Mutations in a nanobody directed against a rubrerythrin diiron-binding domain-containing protein

The target was a rubrerythrin diiron-binding domain-containing protein from Eubacteriales.

Target sequence: MPAKKRVQLIKAQQGELDAVIVYRRLAEAVDDKTSKKTFLRIAADEGKHASILKKYTNETLQARNFKAIVVTNLYKILGSRFTLKLLEKGELKAVEGYSQLVSDFPSIGDIIRDEAIHANLLKKM

Starting nanobody, numbered sequentially along the chain: QWQLVESGGGLVQAGGSLRLSCTASGFTIDDYYNGWYRQTAGNEREWVAFITDDSRTFYADSVKGRFTISRDNAKNTVYLQMNSLKPEDTAVYYCAARSDDPSAPQHWGQGTPVTVSS

In silico complex, binder last:
Amino acid sequence: MPAKKRVQLIKAQQGELDAVIVYRRLAEAVDDKTSKKTFLRIAADEGKHASILKKYTNETLQARNFKAIVVTNLYKILGSRFTLKLLEKGELKAVEGYSQLVSDFPSIGDIIRDEAIHANLLKKM
Amino acid sequence: QWQLVESGGGLVQAGGSLRLSCTASGFTIDDYYNGWYRQTAGNEREWVAFITDDSRTFYADSVKGRFTISRDNAKNTVYLQMNSLKPEDTAVYYCAARSDDPSAPQHWGQGTPVTVSS
Repeated sequence: MPAKKRVQLIKAQQGELDAVIVYRRLAEAVDDKTSKKTFLRIAADEGKHASILKKYTNETLQARNFKAIVVTNLYKILGSRFTLKLLEKGELKAVEGYSQLVSDFPSIGDIIRDEAIHANLLKKM
Repeated sequence: QWQLVESGGGLVQAGGSLRLSCTASGFTIDDYYNGWYRQTAGNEREWVAFITDDSRTFYADSVKGRFTISRDNAKNTVYLQMNSLKPEDTAVYYCAARSDDPSAPQHWGQGTPVTVSS
């Protein structure tokens, strides 16, 4: 595996693990049962994505709280509309990044599909 | 009763073009996320292109600028226009559709073979 590709995969794995915490904390912060369920579904998918990437990297990474703290505070201060648009944008940027890797790492195709679905779910919220 | 049927595959020389079609029956294709995948012998299926229910498109970097996914809702059909074909594009091409429900299955066509000769 080329070193540049390995670095990209490790960054992606870390991002997926951090995203699990982001969506779990958002689920805790919302009262609406439908929104809570949607955030928990996305969090579960991000964990699966981290596991898919771990098969390629063989790295054990720890989820970090930094993004979750930032996103939760944005939700409280700026409201759900702004935060949901930011999250949708993040999911679409993930699709762009993974599109560079999928030919070398075919299991990433499942991640791309899920990230595009997540962006659409966030848009419809 | 739900079916996806691919067509338009065949033999083409490098630099040539093909248009693949995927026609759905038993469901309405624009309610779904649609994709194209390809598979060579002994390898896993590789994602190629995706179109959302609101018609946003995404491509693997290996096909960007050469392939275009589109949908014709009146014909219940998804297309893959493949230009500037290379021998490495040789594969069986599969159409797929799925809803935004993560527990729902992805529906697959039977595949249409594409051979690009040098």

All structures and binding effects described here were computed, and none was measured.

1. With leucine in place of Phe58, in CDR2, the binder was predicted to grip the target less tightly than its parent, the starting design. The phenyl ring had rested against target Leu92 and Val95, whereas the mutant could not be placed reliably on the target. Leucine is also hydrophobic, but its smaller side chain probably covered this patch less well.

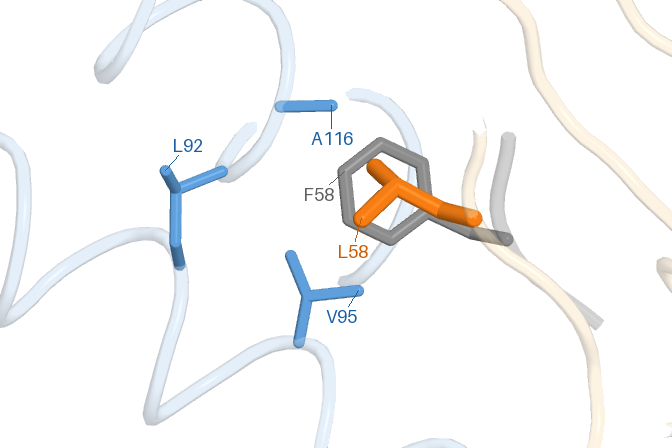
Leucine in place of binder Phe58 near target Leu92, Val95 and Ala116, with the old side chain gray, the new one orange and target residues blue. Here and below, any dashes link polar atoms that lie close in one sampled model; some don't hold up in repeat predictions, and the text doesn't count them.

2. In the design with aspartate in place of Arg98, in CDR3, predicted binding was impaired. The arginine had lain against target Arg113 despite their shared positive charge. An acid might have been expected to turn repulsion into attraction, but no dependable complex emerged, which suggested that charge alone did not govern this position.

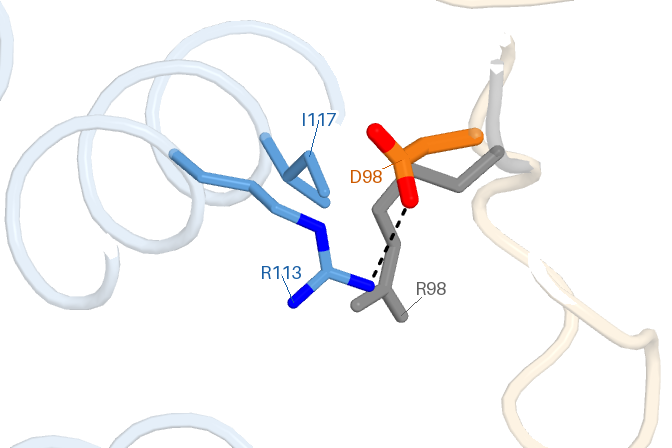
Aspartate in place of binder Arg98, shown with target Arg113 and Ile117.

3. Modeling suggested that arginine in place of Tyr59, together with glycine in place of Arg98, greatly loosened binding relative to the parent. Binder Tyr59, in CDR2, had formed a backbone hydrogen bond with target Ser99, and glycine left no side chain at position 98 to meet target Arg113. The mutant had no well-defined binding mode, and the loss could not be divided between the mutations.

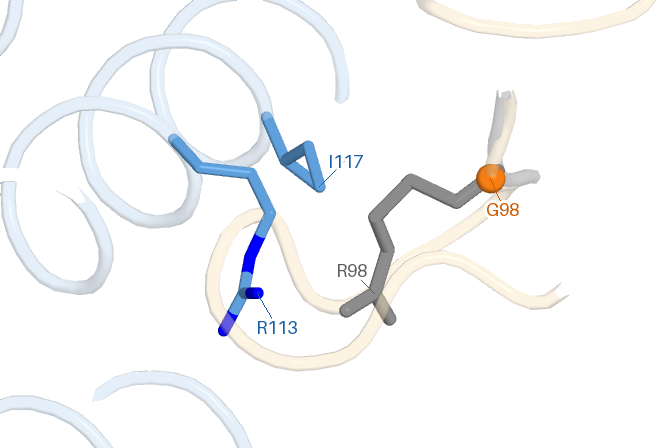
Glycine in place of binder Arg98, with the variant laid onto the parent's pose beside target Arg113 and Ile117.

4. The next design had leucine in place of Arg56 and glutamate in place of Pro102, and the pair was predicted to impair binding severely. In CDR2, Arg56 had formed a salt bridge with target Glu88 and leaned on target Leu92; in CDR3, Pro102 had rested against target Arg41. Leucine cannot form that bridge and glutamate lacks proline's rigid ring, but without a trustworthy model of the complex, either explanation remained tentative.

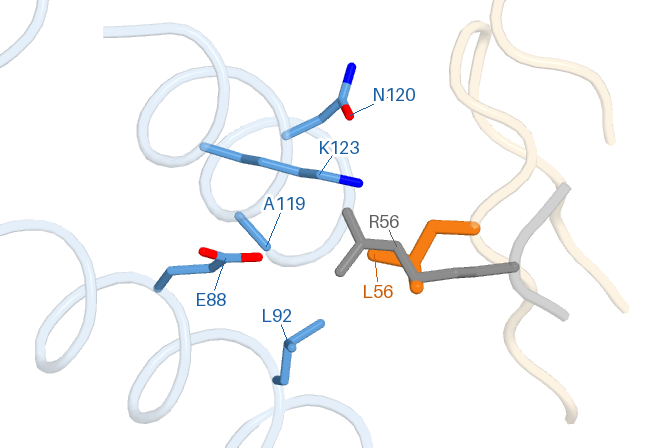
Leucine in place of binder Arg56, shown with target Glu88, Leu92, Asn120 and Lys123.

5. For binding to the target, glutamate in place of Asp101 was predicted to be beneficial. This CDR3 aspartate had only grazed target Arg41, and the glutamate, with the same charge and an extra methylene, made no lasting contact with the target. The contacts therefore did not explain the gain. This design became the parent.

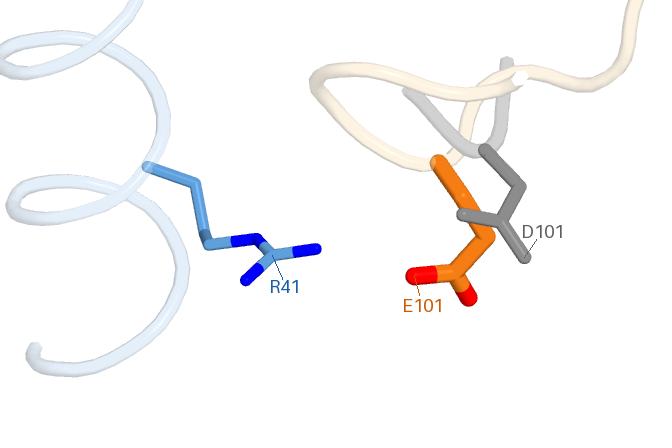
Glutamate in place of binder Asp101, shown with target Arg41.

6. Set against that parent, the design with threonine in place of Ser99 and asparagine in place of Ser103, both in the binder's CDR3, was predicted to bind more tightly. Threonine brushed target Ile117 as lightly as serine had. At position 103, where serine had no stable partner, the longer asparagine just reached target Lys48. Its amide may have suited the lysine, although neither mutation was examined alone. Both were carried forward.

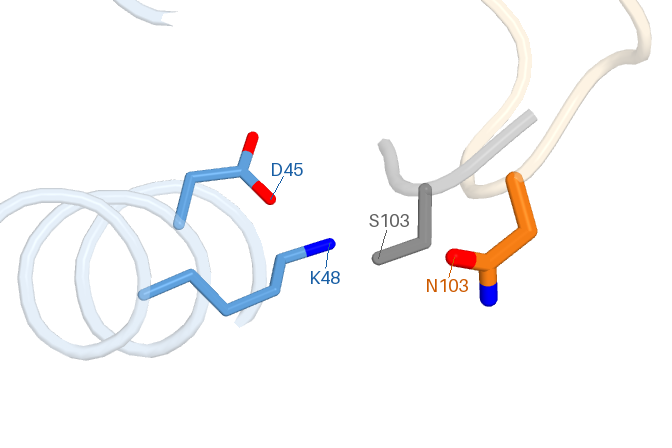
Asparagine in place of binder Ser103, shown with target Asp45 and Lys48.

7. The form of the binder with methionine in place of Phe50 was predicted to grip the target more tightly. This CDR2 residue lay against target Arg113 and Ala116 both before and after the mutation. Since the partners were the same, the flexible thioether chain may simply have fitted them better than a rigid ring. This design became the parent.

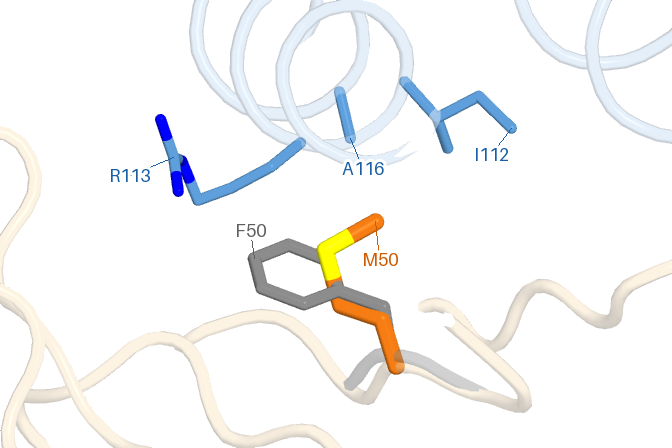
Methionine in place of binder Phe50, shown with target Ile112, Arg113 and Ala116.

8. With leucine in place of both Thr52 and Phe58, predicted binding was impaired. Binder Thr52, in CDR2, had only skimmed target Ala116 and Asn120, and leucine there settled against Ala116. Binder Leu58, however, retained only target Val95, whereas the ring had also spanned Leu92 and Ala116. Elsewhere, binder Tyr33 gained packing against target Asn120, but binder Asp54 lost its hydrogen bond to that residue and binder Trp47 lost contact with target Gly109. As in design 1, reduced hydrophobic coverage at position 58 was a plausible cause.

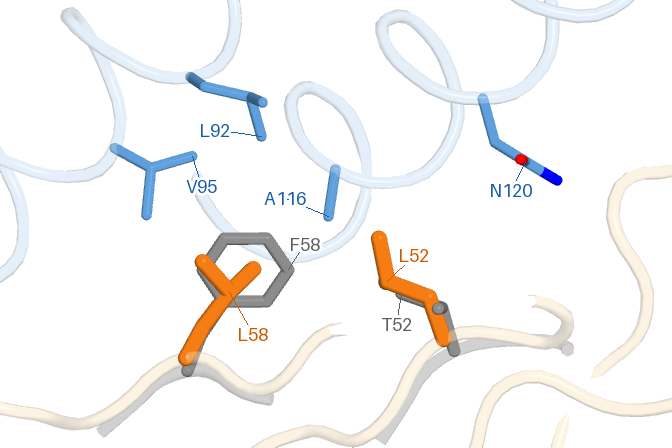
Leucine in place of binder Thr52 and Phe58, shown with target Leu92, Val95, Ala116 and Asn120.

9. The modeled complex suggested that tryptophan in place of Gln106, in CDR3, greatly loosened binding. Glutamine had made only glancing contact with target Arg113; the indole pressed against it, while binder Met50 no longer did. Binder Asp54 and Arg56 also lost their hydrogen bonds to target Asn120. The bulky ring seemed to have rearranged the interface, and new contacts from binder Glu44, Trp47 and Asp100 to target Ser107, Ser99 and Asn120, respectively, did not compensate.

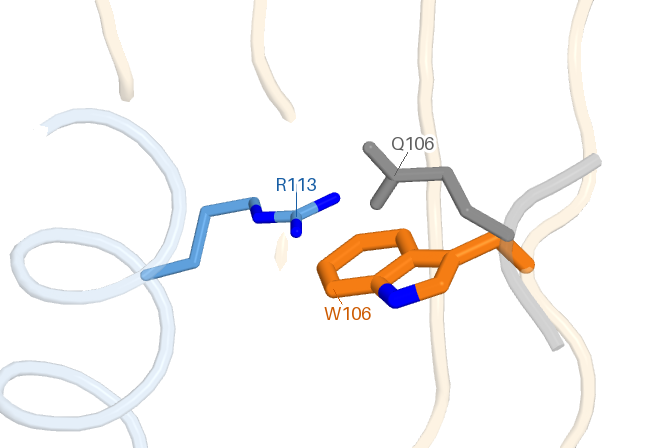
Tryptophan in place of binder Gln106, shown with target Arg113.

10. The mutation modeled next was phenylalanine in place of Asp100, and it appeared to impair binding severely. This CDR3 position kept its backbone hydrogen bond to target Arg41, and the ring added packing against target Ile117 and Leu121, so the contacts did not account for the loss. One possibility was that the negative charge had been useful near basic target residues such as Arg41 and Lys124.

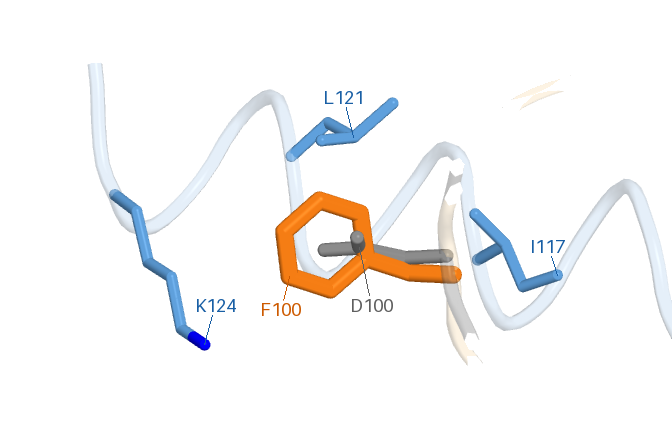
Phenylalanine in place of binder Asp100, shown with target Ile117, Leu121 and Lys124.

11. For binding, glutamine in place of Arg98 was predicted to be detrimental. It removed a positive charge close to target Arg41 and Arg113, preserved the packing against Arg113 and added a hydrogen bond to it. Binder Gln106 also engaged that arginine, and binder Glu44 gained a hydrogen bond to target Ser107. These apparently favorable changes left the result unexplained, although it agreed with design 2 in preferring arginine.

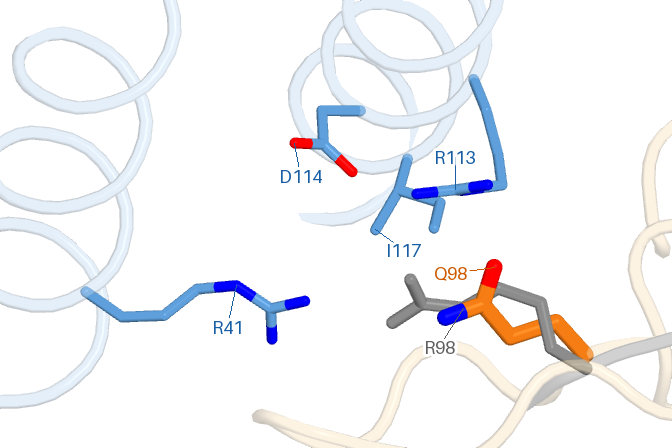
Glutamine in place of binder Arg98, shown with target Arg41, Arg113, Asp114 and Ile117.

12. Compared with the parent, the design with leucine in place of Tyr33, in CDR1, was predicted to bind more weakly. Tyrosine had both covered target Ile117 and hydrogen-bonded to target Asn120. Leucine lay against target Arg113 and Ile117 but had no polar group for Asn120. That loss may have outweighed the gains of binder Asp100, which now met target Ile117 and formed a salt bridge with target Lys124.

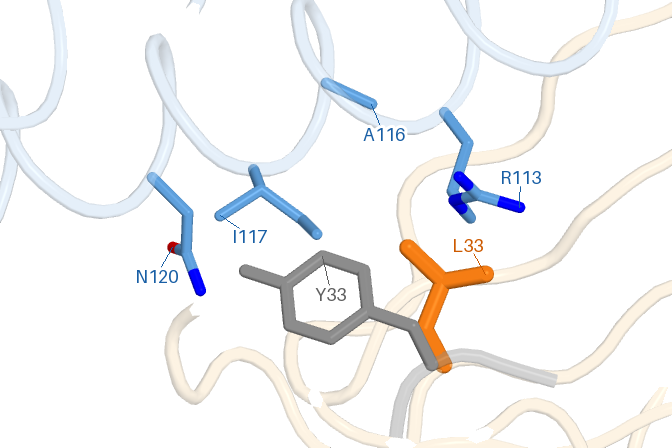
Leucine in place of binder Tyr33, shown with target Arg113, Ala116, Ile117 and Asn120.

13. The binder with leucine in place of Arg56 and aspartate in place of Asn103 was predicted to grip the target far less tightly. Aspartate turned a hydrogen bond with target Lys48 into a salt bridge. Leucine removed a like charge near target Lys123, but gave up arginine's salt bridge, packing and hydrogen bond with target Glu88, Leu92 and Asn120, respectively. Binder Asp54 also lost its bond to Asn120. Together with design 4, this pointed toward a need for Arg56, although it was never mutated alone.

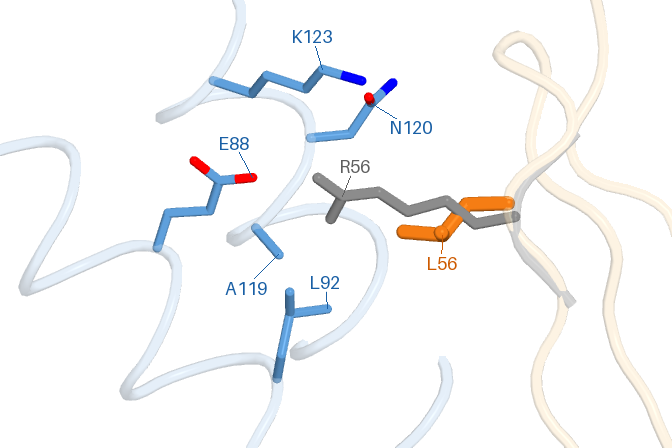
Leucine in place of binder Arg56, shown with target Glu88, Leu92, Ala119, Asn120 and Lys123.

14. With tryptophan in place of Asp54 and isoleucine in place of Phe58, predicted binding was greatly impaired. In CDR2, Asp54 had formed a hydrogen bond with target Asn120 and a salt bridge with target Lys123, while Phe58 had covered target Leu92, Val95 and Ala116. No reliable arrangement was found for the mutant. Loss of the ring at position 58, added bulk at position 54, or both could have been responsible.

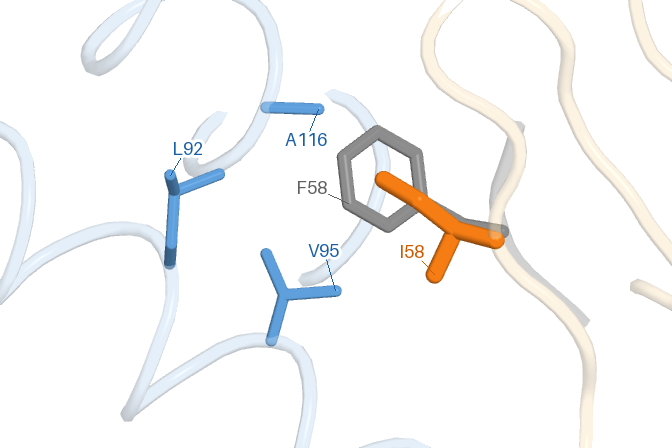
Isoleucine in place of binder Phe58, shown with target Leu92, Val95 and Ala116.

15. The modeled complex suggested that proline in place of Asp54 left binding about the same. Proline kept neither of aspartate's bonds to target Asn120 and Lys123. Binder Asp53 and Arg56 also lost hydrogen bonds to Asn120, and Asp53 its salt bridge to target Lys124. New packing of binder Thr52 against target Ala116, and of binder Asp100 against target Leu121, may have offset these losses. The parent was retained.

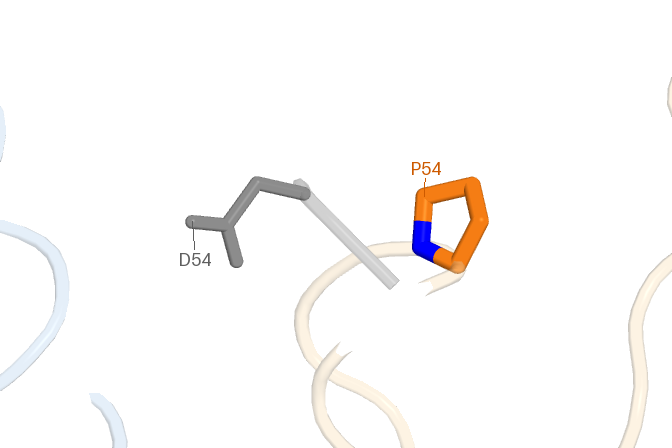
Proline in place of binder Asp54, with the parent laid onto the variant's pose.

The best design overall was design 7, which was predicted to bind far better than the starting nanobody and had a well-defined modeled interface. It carried methionine in place of Phe50, threonine in place of Ser99, glutamate in place of Asp101 and asparagine in place of Ser103.

Final sequence: QWQLVESGGGLVQAGGSLRLSCTASGFTIDDYYNGWYRQTAGNEREWVAMITDDSRTFYADSVKGRFTISRDNAKNTVYLQMNSLKPEDTAVYYCAARTDEPNAPQHWGQGTPVTVSS

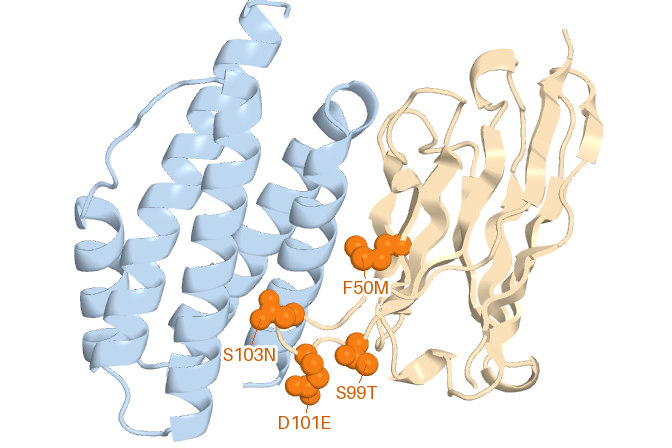
The whole final complex, with the target pale blue, the binder pale orange and the side chains that differ from the start as orange spheres.

On this helical surface, the predictions favored a binder with an aromatic ring at position 58 over target Leu92, Val95 and Ala116, a flexible hydrophobic side chain at 50 against target Arg113 and Ala116, and a tyrosine at 33 serving both target Ile117 and Asn120. They also favored arginine at 98 despite its positive neighbors, aspartate at 100 and glutamate at 101. Paired mutations gave less certain support to arginine at 56, facing target Glu88, and asparagine at 103, hydrogen-bonded to target Lys48. Binder framework residues Glu44, Glu46, Trp47, Asp61 and Ser62 contacted the target between Ser99 and Ile112 but were never varied, while position 54 tolerated proline.

The predictions argued against leucine at binder position 33 or 58, aspartate or glutamine at 98, and bulky aromatic residues at 100 or 106. Added contacts or the removal of a like charge did not by themselves ensure tighter predicted binding.